A tryptophan in a helix near the N-terminus is the most distinctive residue of the binding site on our target, a Trm112 family protein from a Planctomycetales bacterium.

Target sequence: MDDQWLATLRCPVSGQNLRRMTGDEHRALNEQIVAGTVFTRVGTRVQQPIDDGLCTLDGNWLYPIVAAIPQLVAAEAIELTARQSASPPVPDNSMKEVRER

The binder is an 83-residue minibinder that meets the site with two helices.

Starting sequence: SEEEEEEEEEEEEEEEEMKKAIRKLYRMQKRIYRRYKKKLEELKEELEKEGGKSEELKREIEELKKELENMQANLETLEKLLN

Backbone model:
């Protein structure tokens, strides 16, 4: 029962359903985090291993679970593809902090 | 029986912890939703000031609308789970 309600939630970025990452996925992700090769959607490097998370069914996005609460925030979504290691800054994304000019 | 009472207590504790998590998630998501909605209106005003010509702002607005739709669906789901 505890995980069934999580399956009803959608990825804020893609709208896909979510699932809990497996233990193998968890270990592999944390190894990549320690290596410094994991980034969020907005290009922030993930600096700390995570305890748990929800990922999209296609395996592209992950949201950490912190204190039993999934952090379903589009800007903080962790990009799971190996291609993310070559991630330049997101090209001219609306998230830039230059609006006050 | 003792086993039945123990199972009922475990079920009640699990359900209460689940509802606590759902309530916390709902409050967090509602706060973020309100912030993003406000941001969307700010971006629309900025686009209007530029005469509607910035393709970057147009993409930003469309992306944020999509995110808000997904967040709204989650808020509705969470409301149903809490009722």
């Amino acid at each position: 029962m505890d995980d069934q309600w999580l399956a009803t939630l959608r990825c804020p970025v893609s709208g896909q359903n979510l699932r809990r990452m497996t233990g193998d996925e968890h270990r592999a992700l944390n190894e990549q985090i320690v290596a410094g090769t994991v980034f969020t959607r907005v290009g922030t490097r993930v600096q700390q291993p995570i305890d748990d998370g929800l990922c999209t069914l296609d395996g592209n996005w992950l949201y950490p679970i912190v204190a039993a609460i999934p952090q379903l925030v589009a800007a903080e979504a962790i990009e799971l593809t190996a291609r993310q290691s070559a991630s330049p800054p997101v090209p001219d994304n609306s998230m830039k902090e230059v609006r006050e000019r | 029986s003792e086993e039945e009472e123990e199972e009922e207590e475990e079920e009640e504790e699990e359900e209460e912890e689940m509802k606590k998590a759902i309530r916390k998630l709902y409050r967090m998501q509602k706060r973020i939703y309100r912030r993003y909605k406000k941001k969307l209106e700010e971006l629309k005003e900025e686009l209007e000031k530029e005469g509607g010509k910035s393709e970057e702002l147009k993409r930003e607005i469309e992306e944020l609308k999509k995110e808000l739709e997904n967040m709204q669906a989650n808020l509705e789901t969470l409301e149903k789970l809490l009722n």

All structures here are modelled, so every effect on binding is a prediction rather than a measurement. Mutations are always in the binder. Each variant is built on and compared with the baseline, the best design so far, and its mutations carry forward only if it becomes the new baseline.

Binder M28, in helix 1, rests against target I69 and Q71. Binder N74, in helix 2, contacts target L9 and R10 and hydrogen-bonds to the R10 backbone. Does M28Y+N74T leave binding unchanged?

Result: No, predicted binding drops sharply. Y28 hydrogen-bonds to target Q71 and trades I69 for V73, while binder L25 gains target L9. T74 only grazes the target. Threonine may be too short to keep the backbone bond, though either mutation could be responsible.

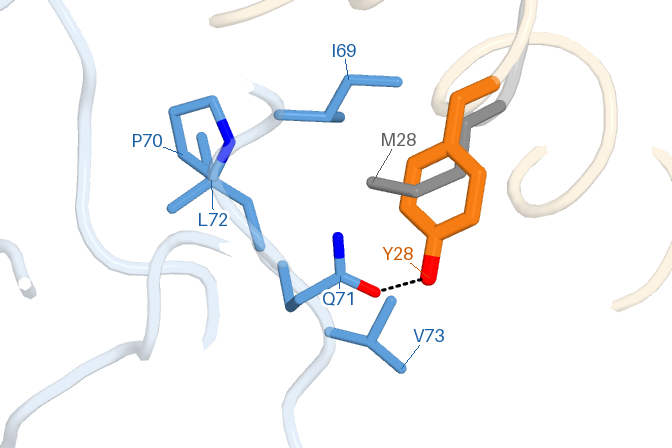
M28Y beside target I69, Q71 and V73, with the old side chain gray, the new one orange and target residues blue. These views use one predicted model apiece and draw its polar contacts as dashes; the description keeps to bonds found in a majority of the models.

Binder K24 lies against target I69, and N74 still holds the backbone of target R10. Does K24V+N74G do anything to binding at all?

Result: Yes, it greatly weakens predicted binding, and no reliable bound arrangement emerges. Glycine has no side chain to make the hydrogen bond and tends to destabilize helices, which makes it a plausible cause.

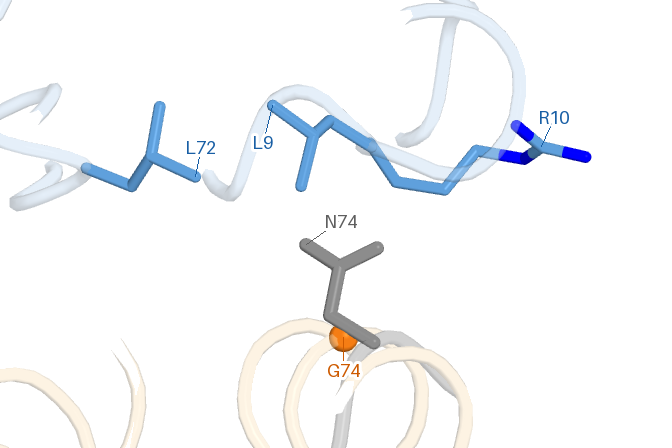
N74G with target L9, R10 and L72.

Binder E16 has no lasting contact with the target, while E67 forms a salt bridge with target R41 and touches A74. Verdict on E16R+E67F?

Result: Beneficial in the prediction, and this becomes the baseline. F67 lies against target V13, R41 and A74, whereas R16 stays out of the interface. An aromatic ring covering nonpolar surface may be worth more here than the salt bridge, although the two mutations are not tested separately.

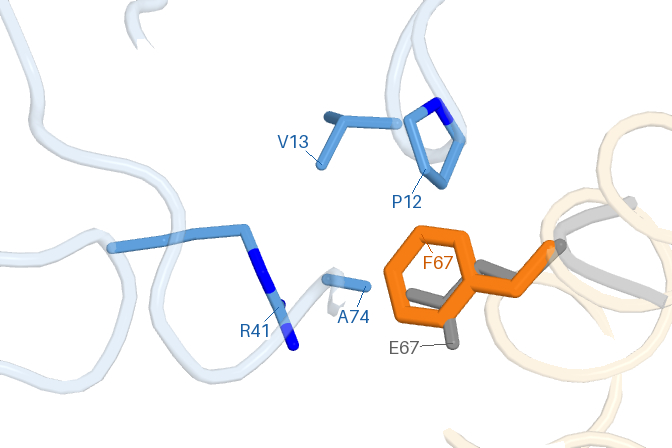
E67F among target P12, V13, R41 and A74.

Binder M28 contacts target I69 and Q71, and binder L81 leans on target W5. Sort M28Y+L81V into one of three bins: stronger binder, weaker binder, or no change. Which is it?

Result: A much weaker binder, as modelled. Y28 touches target V73 in place of I69 and Q71, while V81 still reaches W5. Tyrosine at 28 has now lost target I69 in two poor variants, suggesting that flexible methionine fits this surface better.

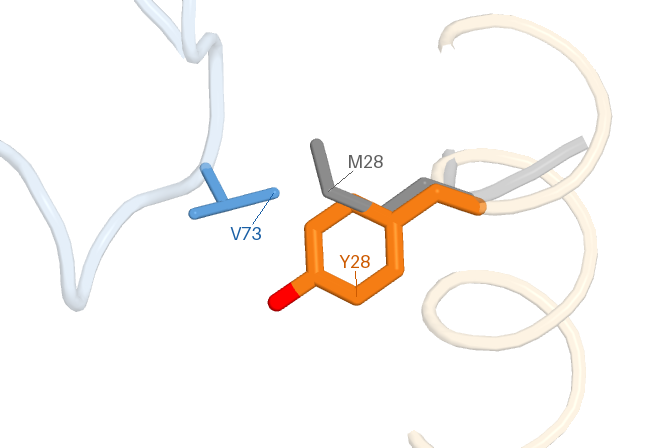
M28Y near target V73, with the old binder laid onto the new pose.

Binder Y36 hydrogen-bonds to the backbone of target A75. Binder N70 does the same with target P12 and also rests against it. If we swap in the Y36L+N70L variant, does the binder hold onto the target any differently?

Result: Yes, it is predicted to lose much of its hold, and its placement becomes uncertain. Leucine side chains cannot make either hydrogen bond, which may explain the loss.

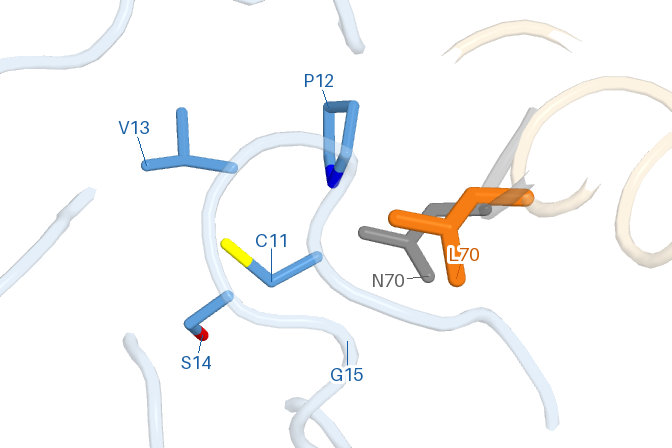
N70L beside the target loop from C11 to G15.

Binder L25 nestles among target W5, I69 and P70, and binder F67 covers target V13, R41 and A74. How would you rate L25E+F67Q for affinity: positive, negative, or null?

Result: Negative, by the prediction. E25 loses target I69, and Q67 keeps only A74. Binder N74 also stops packing against target R10, while binder M18 gains target D2. Both mutations put polar groups against largely nonpolar surface, where shedding water probably costs more than it returns.

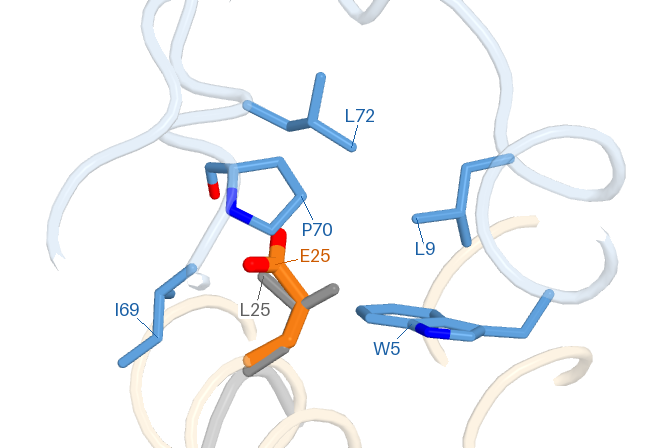
L25E among target W5, L9, I69, P70 and L72.

Binder M18 and I22, a helical turn apart, both press on target W5. Does M18W+I22F leave binding unchanged?

Result: No, computed binding goes far down. Both new rings still touch target W5, so the contacts do not explain the drop. Two bulky aromatics may simply fit around the tryptophan less comfortably than the aliphatic chains do.

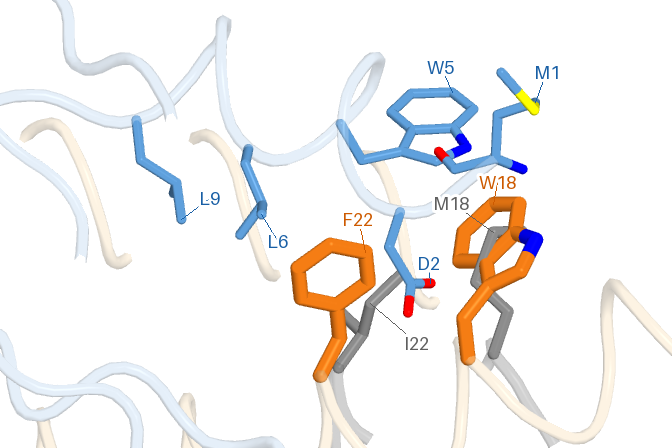
M18W and I22F around target W5, with M1, D2, L6 and L9.

Binder L25 contacts target W5, I69 and P70 from helix 1, while L81 meets that tryptophan from helix 2. Does L25I+L81F do anything to binding at all?

Result: Yes, it severely weakens modelled binding, leaving no dependable pose to inspect. Isoleucine branches closer to the backbone than leucine, and phenylalanine is larger, so either could upset the fit despite being hydrophobic.

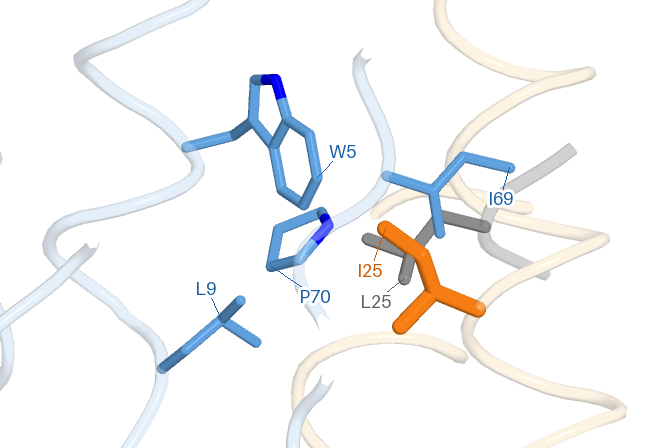
L25I with target W5, L9, I69 and P70.

Binder I22 and L81 both lie against target W5. Verdict on I22V+L81F?

Result: Detrimental to predicted binding. Both positions keep target W5, and F81 adds T8, so the contacts offer no clear cause. The loss is milder than with L25I+L81F, hinting that reshaping position 25 costs more than trimming position 22.

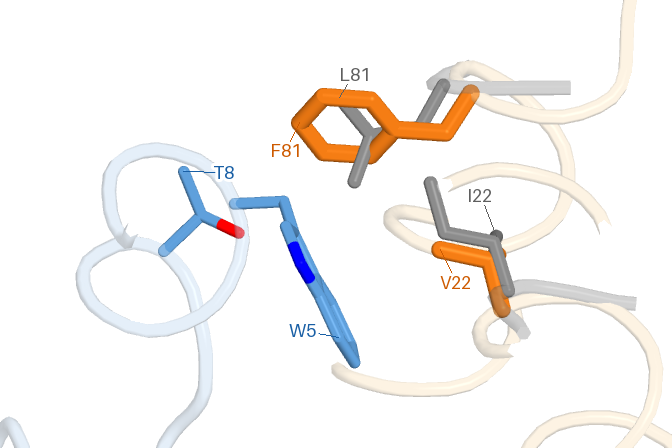
I22V and L81F beside target W5 and T8.

Binder Y36 bonds to the backbone of target A75, and binder E63 forms a salt bridge with target R41. Which bin takes Y36F+E63D: stronger binder, weaker binder, or no change?

Result: A far weaker binder is predicted, with no trustworthy placement on the target. Phenylalanine lacks the hydrogen-bonding hydroxyl, and aspartate holds its charge on a shorter chain. Either small change might break a polar contact.

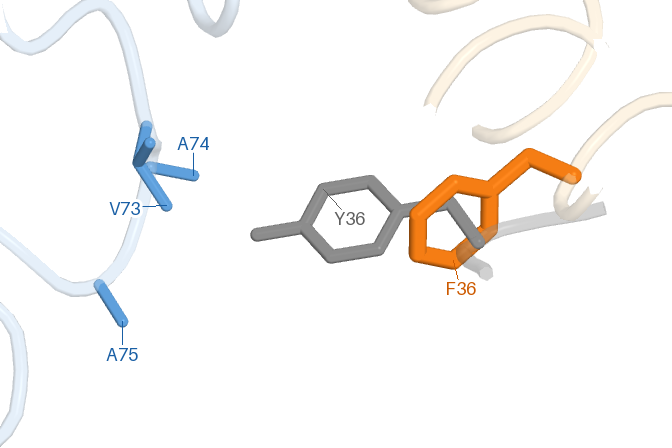
Y36F next to target V73, A74 and A75.

Binder I22 touches target W5, while binder N74 sits against target L9 and R10 and bonds to the R10 backbone. If we swap in I22L+N74L, does the binder hold on any differently?

Result: Yes, its expected hold is much poorer, and the complex cannot be modelled with confidence. Leucine is close to asparagine in size but has no amide. Threonine, glycine and leucine at 74 all accompany large losses, which points to the backbone bond, though each comes with a second mutation.

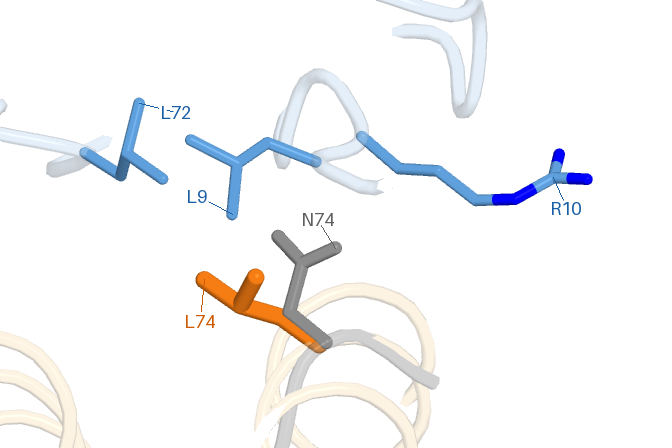
N74L with target L9, R10 and L72.

Binder E9 makes no consistent contact with the target, and binder I32 rests on target V73. Is E9S+I32T positive, negative, or null for affinity?

Result: Null, most likely, as the prediction is about the same and the baseline stays. S9 remains out of contact and T32 still meets target V73. Threonine shares isoleucine's branching next to the backbone, which may be enough here.

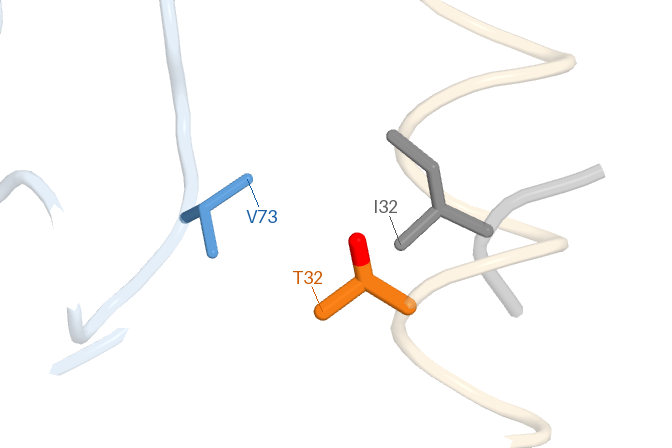
I32T beside target V73.

Binder N70 touches target P12 and bonds to its backbone, and binder L81 contacts target W5. Does N70R+L81W leave binding unchanged?

Result: No, predicted binding falls steeply. R70 bonds to the backbones of target P12 and V13, and W81 contacts target Q4, W5 and T8, with a hydrogen bond to T8. However, binder E63 loses its salt bridge, and F67 gives up target V13 and R41 for P12. The larger side chains seem to win their contacts at the expense of existing ones.

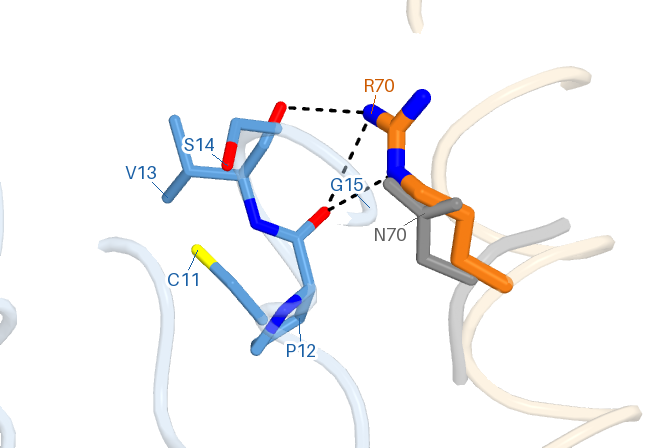
N70R along the target loop from C11 to G15.

Next to binder N70 and its bond to the target P12 backbone, binder M71 just brushes that proline. Does N70I+M71L do anything to binding at all?

Result: Yes, it weakens computed binding, and the binder shifts. I70 touches target P12 and G15 without the hydrogen bond, and L71 has no stable contact. Binder F67 trades target V13 for P12, binder I32 leaves target V73, and the E63 salt bridge breaks. Asparagine at 70 may help keep the helices in register with the site.

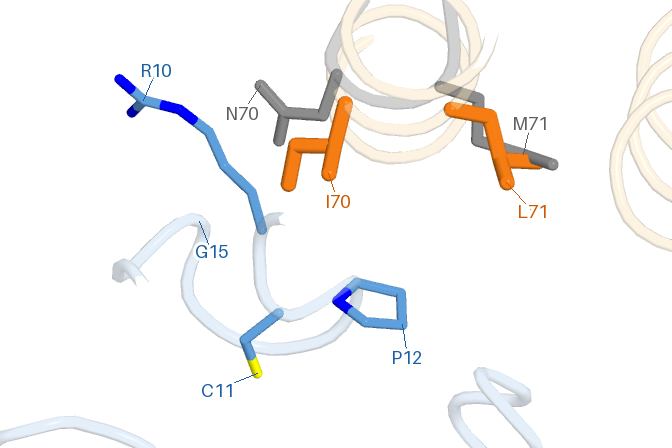
N70I and M71L near target R10, C11, P12 and G15, with the old binder laid onto the new pose.

Binder E63 pairs with the charge of target R41, and binder A73 scarcely reaches target R10. Verdict on E63T+A73Y?

Result: Beneficial, as modelled, and both mutations join the baseline. Y73 lies against target R10, while T63 gives up the salt bridge and only skims target M95. Aromatic rings pack well against arginine, a plausible source of the gain, though it is not isolated. The salt bridge appears dispensable, which casts more suspicion on Y36F in the earlier Y36F+E63D variant.

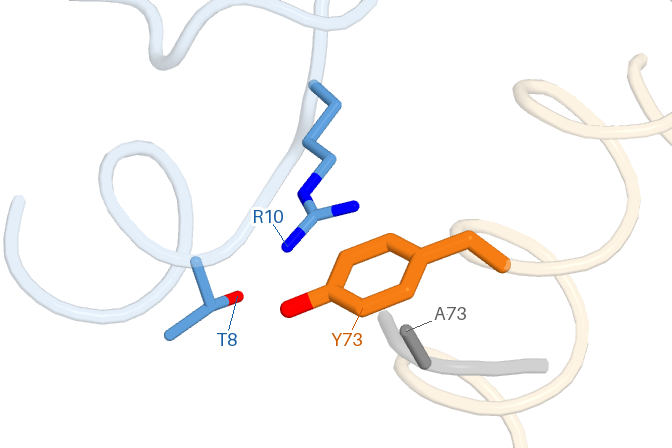
A73Y beside target T8 and R10.

Binder M18 contacts target W5, and binder K24 contacts target I69. Where does M18Y+K24L belong: stronger binder, weaker binder, or no change?

Result: Weaker binder, by prediction. Y18 and L24 keep the same partners, so the contacts leave this unexplained. Both aromatics tried at 18 appear in poorer variants, as do both aliphatic replacements for K24.

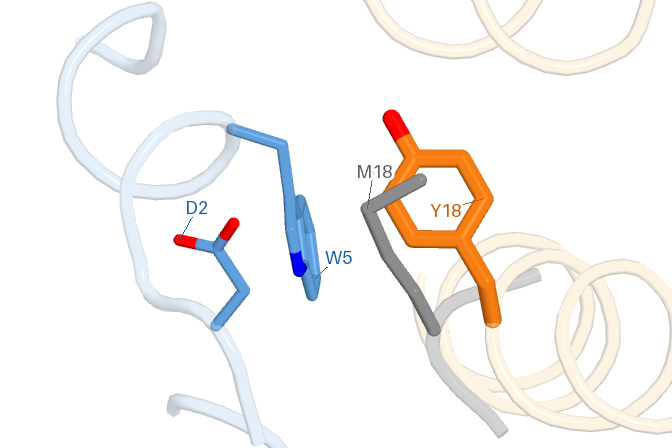
M18Y near target D2 and W5.

Binder A21 lightly touches target W5, A68 and I69, and binder K39 grazes target S94 and E97. If we swap in A21D+K39V, does the binder hold onto the target any differently?

Result: Yes, it is predicted to hold on better, and this becomes the baseline. D21 keeps the same faint contacts, V39 adds a light touch on target V98, and binder Y36 now rests against target M95. A closer fit to the target's C-terminal helix may contribute, but such slight contacts do not settle the cause.

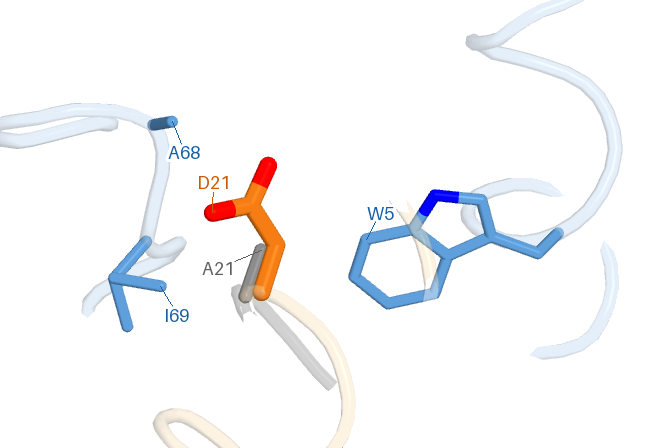
A21D with target W5, A68 and I69.

The best design overall carries E16R+A21D+K39V+E63T+E67F+A73Y. It is predicted to bind far better than the starting design, and its interface is modelled with confidence.

Final sequence: SEEEEEEEEEEEEEEREMKKDIRKLYRMQKRIYRRYKKVLEELKEELEKEGGKSEELKREIETLKKFLENMQYNLETLEKLLN

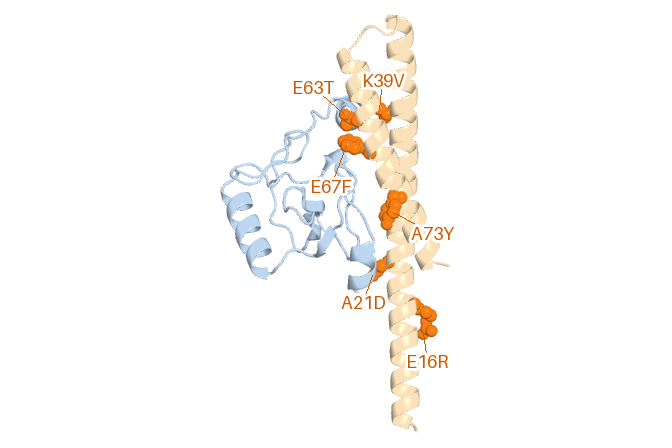
The whole final complex, with the target pale blue, the binder pale orange and side chains that differ from the start as orange spheres.

The predictions favor an aliphatic cradle for target W5, made of binder M18, I22, L25, L78 and L81, with L25 also reaching target I69 and P70. Along the adjoining target loop, they favor keeping binder K24 and M28, while position 32 appears to accept isoleucine or threonine.

They also favor compact amides that bond to the target's backbone: binder N70 to target P12, and binder N74 to target R10. Binder Q29 makes a similar bond to target L72 but is never varied. Aromatics appear welcome at binder 67, against target V13, R41, A74 and M95, and at binder 73, against target R10. Tyrosine remains the preferred residue at binder 36, which ends up against target M95 and V98.

The changes to avoid, on these predictions, are aromatic bulk around target W5, charge or altered branching at binder 25, tyrosine at 28, and replacement of N70 or N74. Salt bridges to target R41 need not be preserved. Because every variant pairs two mutations, each of these single-position preferences remains an inference.